Q: Which surface does this minibinder cover on its target, a bacterial nucleotidyltransferase family protein?

Target: MTTVAIPSWNAQGAIPPINESSPTADRSPYRVALTDLVLRFSTTAERCRILDGLLRFRAELHRLGLTRGFQWLDGSFLEHIEALENRPPRDVDVVTFVDVPPSFQPNSRDLLFFDHDWVKQHFLVDSYLVELGLPPDELVALSAYWYSLWSHRRSQLWKGYLQITLSPDEDERARAHLPLNP

Starting binder: SLRELKFKIILSIIKGVKKGEITSPVEVEKIYKPIQVPGVSAIGLYFSIKFLINSDSKEEKKHVEKILTNNFKRLGLNDKEIEELLEELRKEK

Predicted complex (target, then binder):
């Protein structure tokens, strides 16, 4: 899957909905490399804890055999929130669009990884899930729902957000770039 | 009310899984759609319900009942409604 560069924050501290600086006029959601995400946003201890949580959450999904799909990322984590609101981000919003394999058989402990509040507490991820096995018209409706929610701030400012692959292929490399020693 | 609709829909999903009429998260999604809340996934609902119906472990059932209780609270169901749903899950079928 072809990836693009993560756009710089605009004057409002947001990722722009269209990257006018790009020769390809890239549009949100920007398909970006996991390693690039980690390098771009690991600028404070608080942000590194959130990225560590994201990588640990992904590792748990991968252990369960959930390796096919992609994730949409949003929230104040993608914004220059420190400058805008004089505070660190507290978590990252993630929708995981996932192919659930027919062999998928979670045990009682595995079910915690589908519990929004437990995942938020333990991984700093506001986790939402969409199964890719849905009929195409339902997938289109869900993608429109999430695009509508994540392309605007509550103030109605039009903004962008990011997409990463669910594949585990980059995770070890991305983790190596985190300054934290978990 | 919307809460009463949520209760009826969740109850029908539970009964459908117990009868073997609902066998995938995709089938849950179809029924769940009118009342869905983003933080309560059809994937999580289906596998939690399926686990409780099929498990013989009292300790593991208590754990999964707690997970489902949190999901039902997130849907906005009250304590009486939640206990009724858990009692339905505990019934043999």
């Amino acid at each position: 899957m072809t990836t693009v560069a993560i756009p710089s924050w605009n004057a409002q501290g947001a990722i722009p909905p269209i990257n006018e600086s790009s020769p390809t006029a890239d549009r949100s959601p920007y398909r970006v490399a996991l390693t690039d995400l980690v390098l771009r946003f690991s600028t404070t201890a608080e942000r590194c804890r959130i990225l560590d949580g994201l990588l640990r959450f992904r590792a748990e999904l991968h252990r369960l055999g959930l390796t096919r799909g992609f994730q949409w990322l949003d929230g104040s984590f993608l914004e220059h929130i420190e400058a805008l609101e004089n505070r660190p981000p507290r978590d990252v919003d993630v929708v995981t669009f996932v192919d659930v394999p027919p062999s998928f058989q979670p045990n009682s402990r595995d079910l915690l990884f589908f519990d929004h509040d437990w995942v938020k507490q333990h991984f700093l991820v506001d986790s939402y899930l969409v199964e890719l096995g849905l009929p195409p018209d339902e997938l289109v409706a869900l993608s429109a729902y999430w695009y509508s929610l994540w392309s605007h701030r509550r103030s109605q400012l039009w903004k962008g957000y990011l997409q990463i692959t669910l594949s585990p292929d980059e995770d070890e490399r991305a983790r190596a770039h985190l300054p934290l020693n978990p | 009310s919307l809460r009463e609709l949520k209760f009826k829909i969740i109850l029908s999903i539970i009964k459908g899984v117990k009868k073997g009429e609902i066998t995938s998260p995709v089938e849950v999604e179809k029924i769940y759609k009118p009342i869905q809340v983003p933080g309560v996934s059809a994937i999580g609902l289906y596998f939690s319900i399926k686990f409780l119906i099929n498990s013989d472990s009292k300790e593991e059932k208590k754990h999964v009942e707690k997970i489902l209780t949190n999901n039902f609270k997130r849907l906005g169901l009250n304590d009486k409604e939640i206990e009724e749903l858990l009692e339905e899950l505990r019934k043999e079928k």

A: It covers a patch of helices, strands and loops, where hydrophobic residues such as Phe104, Leu111, Phe114 and Leu129 mix with polar Ser108 and acidic Asp115, Asp117 and Glu138. All structures and binding outcomes here come from computation, not measurement. Each trial mutates the binder and is compared with the best design so far.

Q: What does the first trial, Glu60Arg, do?

A: Predicted affinity decreases. In the binder's fourth helix, Glu60 hydrogen-bonds to target Ser108, whereas arginine only rests against it. The lost bond may matter, as may added positive charge near target Arg109. The starting design stays.

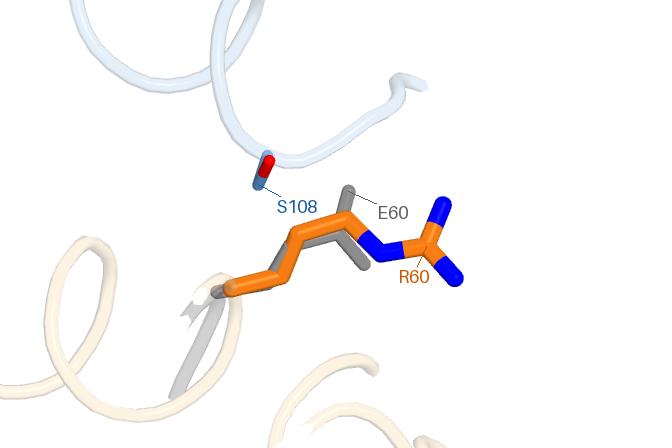
Glu60Arg beside target Ser108, with the old side chain gray, the new one orange and target residues blue. In every panel, a dashed line is a polar contact in that particular model; the text follows the consensus of the predictions, so the two can differ.

Q: And Gly44Leu, in the third helix?

A: Predicted affinity increases. Glycine hardly reaches target Phe114, while leucine lies against both Phe114 and Asp115, plausibly filling space with hydrophobic surface. Binder Asn71 also gains a hydrogen bond to target Asp115. This becomes the best design so far.

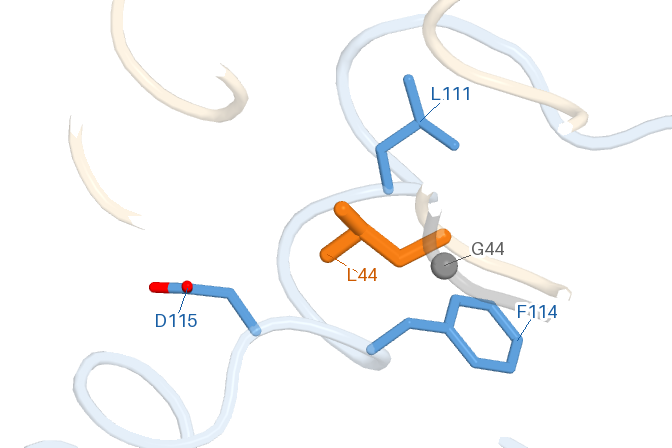
Gly44Leu with target Leu111, Phe114 and Asp115.

Q: What about Leu44Tyr?

A: There is a large decrease in predicted affinity. Tyrosine keeps target Phe114 but loses Asp115, and binder His63 lets go of target Ser108 and Leu112. The ring may be too bulky, disturbing the neighbouring helix. Leucine stays.

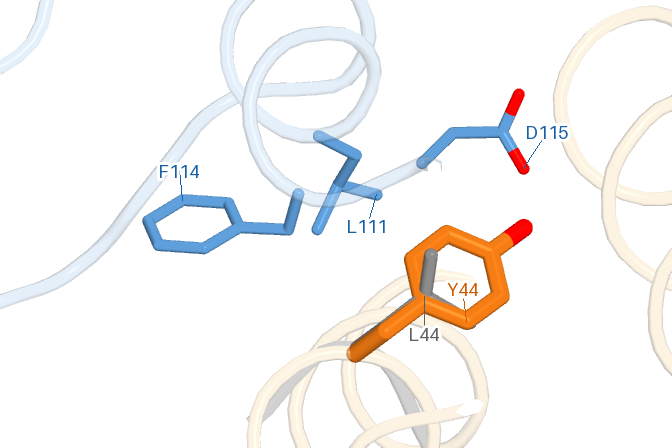
Leu44Tyr with target Leu111, Phe114 and Asp115.

Q: How does Lys50Leu fare?

A: Predicted affinity is essentially unchanged. Lys50, in the third helix, only grazes target Gln105, and leucine finds no lasting partner, so the position seems peripheral. The mutation is not kept.

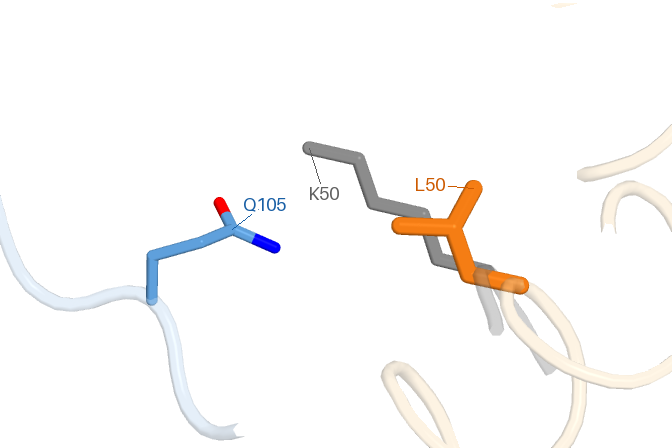
Lys50Leu near target Gln105.

Q: What happens with His63Glu + Arg74Ile, both in the fourth helix?

A: The pair leaves predicted affinity about level. His63 hydrogen-bonds to the backbone of target Ser108 and touches Leu112, while glutamate makes no stable contact. Arg74 lies against target His116 and forms a salt bridge with Asp117, which isoleucine merely brushes. The contacts do not explain why these losses cost so little. Neither mutation is kept.

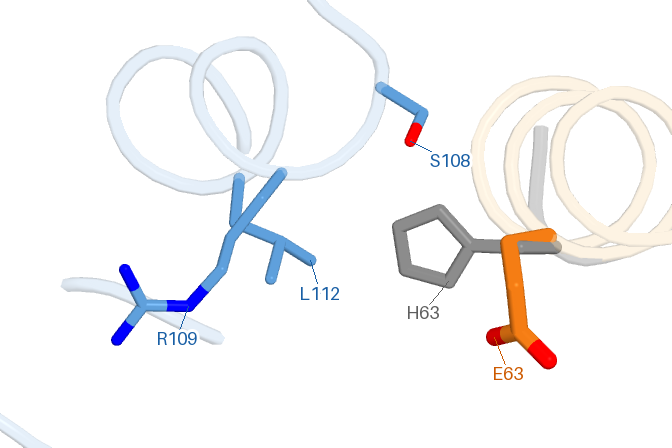
His63Glu with target Ser108, Arg109 and Leu112.

Q: And Leu44Ile?

A: Predicted affinity holds steady. Isoleucine has the same size and hydrophobic character as leucine, and it likewise meets target Phe114 and Asp115. Leucine remains.

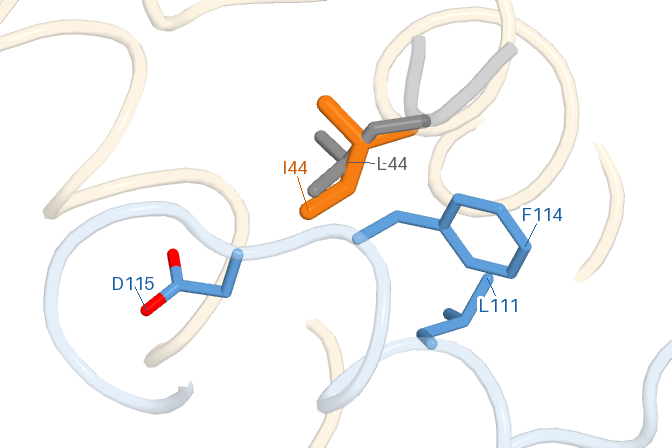
Leu44Ile with target Leu111, Phe114 and Asp115.

Q: What comes of Leu44Val + Glu60Lys?

A: Predicted affinity decreases sharply. The shorter valine touches target Phe114 but no longer Asp115. Glu60, which in this design rests on target Ser108 without a hydrogen bond, becomes a lysine that scarcely reaches it. Positive charge at 60 may again be unwelcome, but the two effects cannot be separated. Both mutations are dropped.

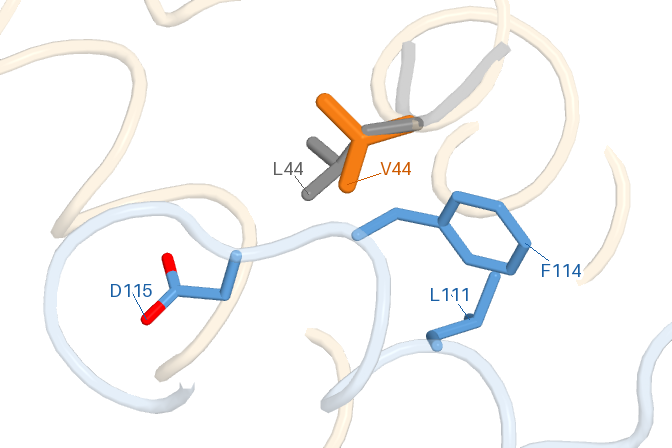
Leu44Val with target Leu111, Phe114 and Asp115.

Q: How about Pro38Ala + Glu60Asn?

A: Little changes in predicted affinity. Pro38, in a binder loop, nestles against the aromatic target residues Tyr128, Tyr145 and Trp146, whereas alanine only skims Tyr128. Asn60 is left with slight contact to target Ser108. New contacts elsewhere, including a backbone hydrogen bond from binder Val26 to target Glu131, may compensate. The pair is not adopted.

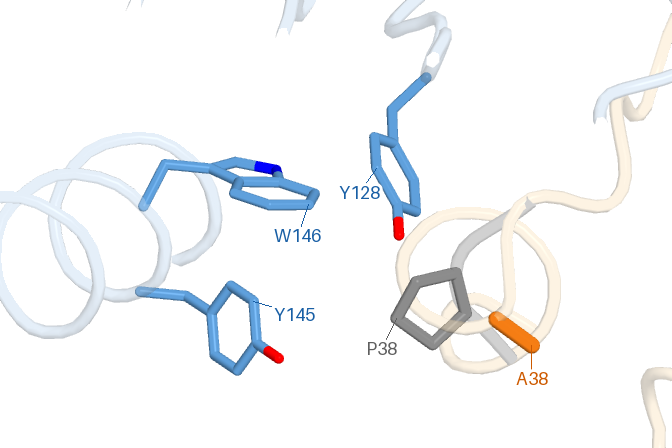
Pro38Ala with target Tyr128, Tyr145 and Trp146.

Q: What does Gln36Phe do in that loop?

A: Predicted affinity stays much the same. Glutamine has no regular partner, and phenylalanine reaches target Tyr145. An added aromatic contact thus brings no clear benefit, and glutamine stays.

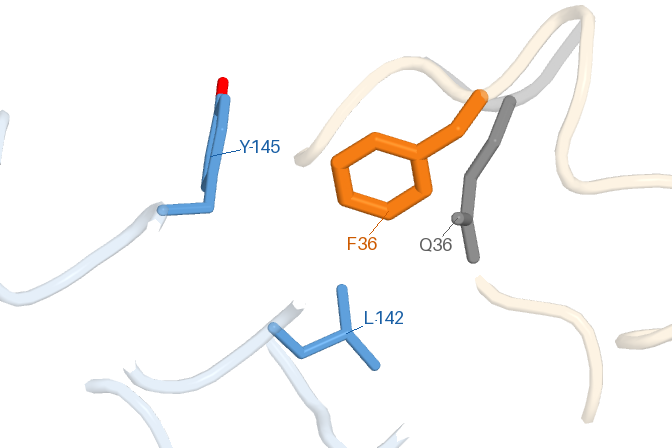
Gln36Phe with target Leu142 and Tyr145.

Q: And Lys50Met?

A: No real shift appears in predicted affinity. Like leucine, methionine gives up the faint contact with target Gln105 and makes no firm replacement, which fits a position at the margin. Lysine is retained.

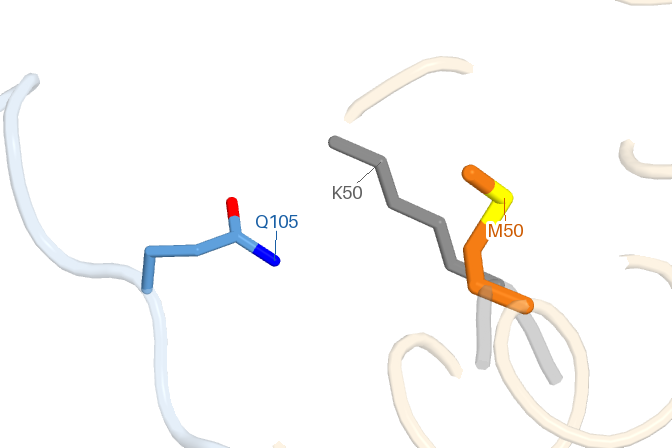
Lys50Met near target Gln105.

Q: What about Ile10Met + Ala42Ser?

A: Predicted affinity is about the same. These positions, in the first and third helices, make no persistent contact with the target before or after, so they probably have little direct influence. Neither mutation is carried forward.

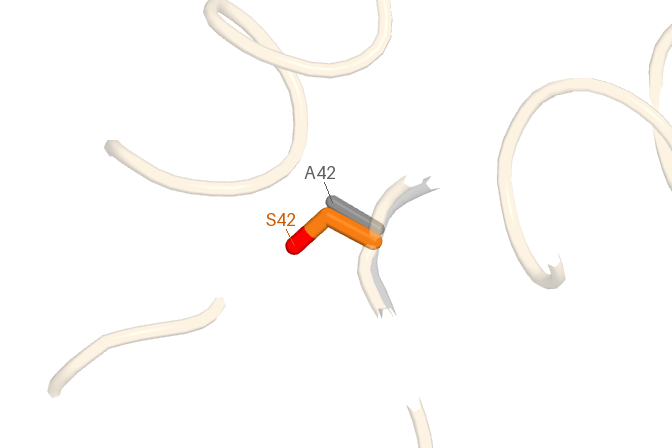
Ala42Ser, with no target residue close enough to be drawn.

Q: How does Glu29Lys + Arg74Lys turn out?

A: It makes no appreciable difference to predicted affinity. Position 29, in the second helix, leans on target Leu134 with either charge, presumably through the side chain's hydrocarbon portion. Lys74 loses target His116 but preserves the salt bridge to Asp117. The best design so far stands.

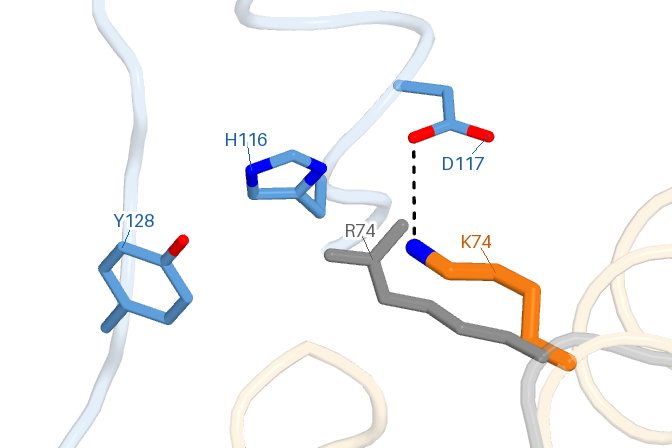
Arg74Lys with target His116, Asp117 and Tyr128.

Q: What is the effect of Phe51Gln?

A: Predicted affinity remains level. Phe51, in the third helix, lies against target Ser108. Glutamine hydrogen-bonds to the backbone of target Pro106 and Ser108 and touches Asn107 and Leu111. Polar groups must shed water to form such bonds, which may make this an even trade. Phenylalanine stays.

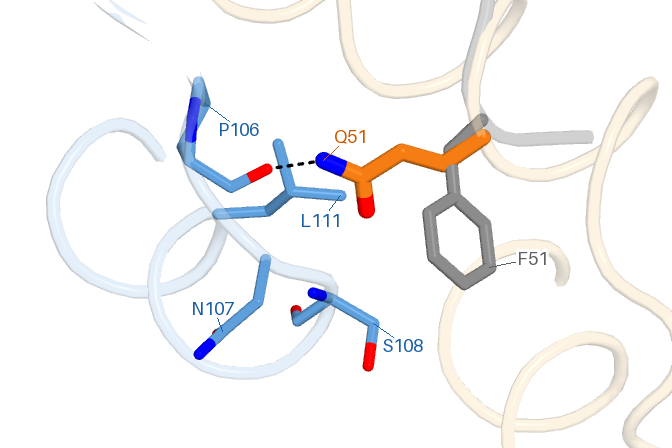
Phe51Gln with target Pro106, Asn107, Ser108 and Leu111.

Q: And Asn71Asp, in the fourth helix?

A: Predicted affinity decreases steeply. Asparagine hydrogen-bonds to target Asp115. Aspartate has nearly the same shape, but it loses that bond and sets one negative charge beside another, so repulsion is the likely cause. Asparagine is kept.

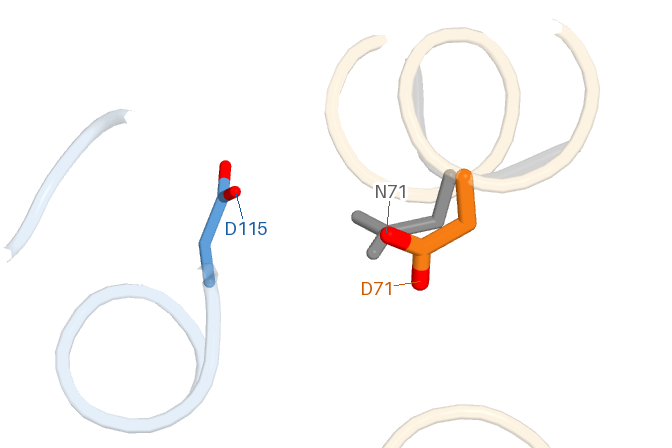
Asn71Asp beside target Asp115.

Q: What happens with Gln36Arg + Ile43Leu?

A: Together they increase predicted affinity. Where glutamine had no partner, Arg36 forms a salt bridge with target Glu138 and lies along Leu142. In the third helix, Ile43 touches target Phe114, while leucine also reaches Phe104 and Leu129. Charge pairing and a fuller hydrophobic fit could both help, and neither can be credited alone. Both mutations join Leu44 in the best design so far.

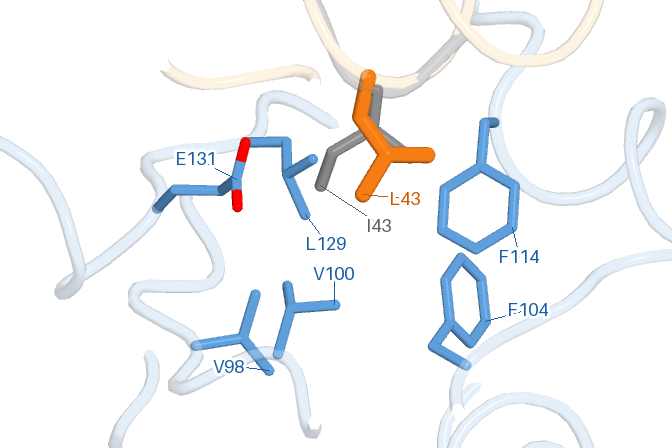
Ile43Leu with target Val98, Val100, Phe104, Phe114, Leu129 and Glu131.

Q: How does Ser48Asn fare?

A: The decrease in predicted affinity is large. Ser48, in the third helix, is only just in contact with target Leu111, and asparagine presses against it. Meanwhile binder Leu43 loses target Phe114, and binder Ser41 loses target Leu129. A larger polar group against a hydrophobic residue may push the helix out of position. Serine stays.

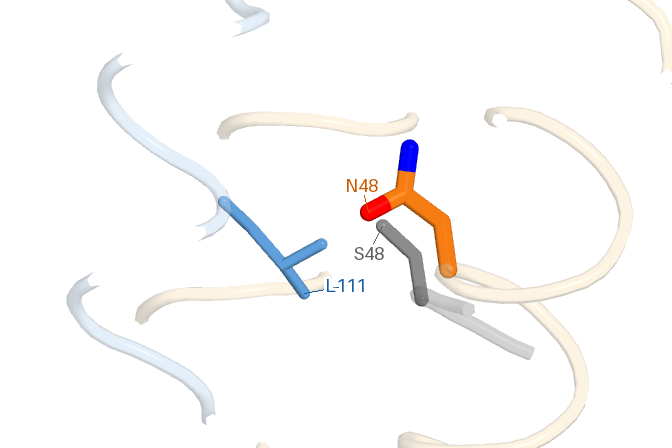
Ser48Asn beside target Leu111.

Q: What does the reversion Leu44Gly do?

A: Predicted affinity hardly moves. Glycine loses target Asp115 and retains only a trace of contact with Phe114, and binder Asn71 loses its hydrogen bond. However, binder Glu60 regains its bond to target Ser108, and binder Phe51 reaches target Leu111. Leucine's earlier advantage therefore seems to depend on the surrounding residues. Losing the Asp115 contacts is also tolerable here, which suggests that bulk in Leu44Tyr and charge in Asn71Asp matter more than the missing contacts. Leucine is retained.

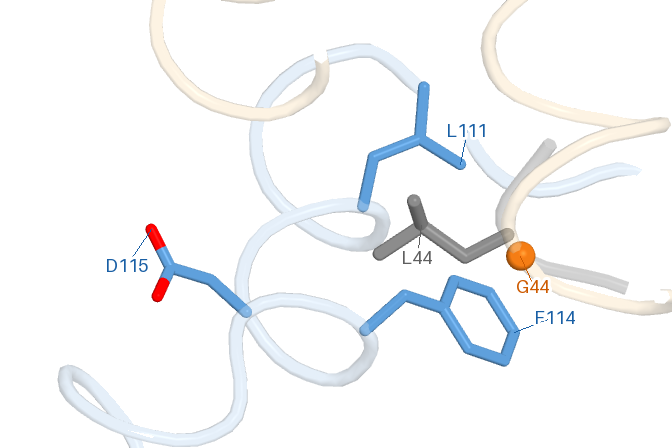
Leu44Gly with target Leu111, Phe114 and Asp115.

Q: Which design is best overall?

A: It is the one carrying Gln36Arg + Ile43Leu + Gly44Leu. Its predicted affinity is far higher than that of the starting design, and its interface is modelled with confidence.

Final binder: SLRELKFKIILSIIKGVKKGEITSPVEVEKIYKPIRVPGVSALLLYFSIKFLINSDSKEEKKHVEKILTNNFKRLGLNDKEIEELLEELRKEK

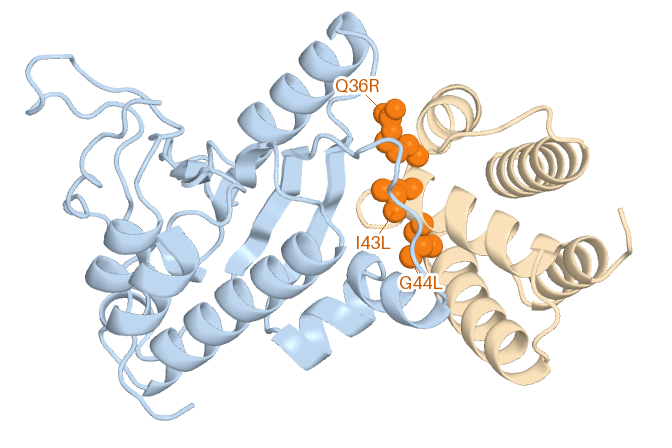
The whole final complex, with the target pale blue, the binder pale orange and side chains that differ from the start as orange spheres.

Q: What does this target want from a binder?

A: The predictions favor medium-sized aliphatic side chains around target Phe114: leucine at binder position 43, and leucine or isoleucine at 44, although glycine is tolerated there in the final design. Binder Phe47 covers target Phe104 and Pro106, and binder Val64 and Ile67 cover target Leu111, though these positions are never varied.

Around that centre, the predictions favor polar partners for the target's acids. Neutral Asn71 suits target Asp115, and Arg36, favored together with Leu43, joins binder Lys33 in pairing with target Glu138. Binder Pro38, Phe51, His63 and Arg74 also make contacts, but they can be replaced with little predicted change in the combinations tried.

The things to avoid are a negative charge at binder position 71, a bulky tyrosine at 44, asparagine in place of the small serine at 48, and probably a positive charge at 60. Valine at 44 is doubtful too, since it appears only alongside Lys60.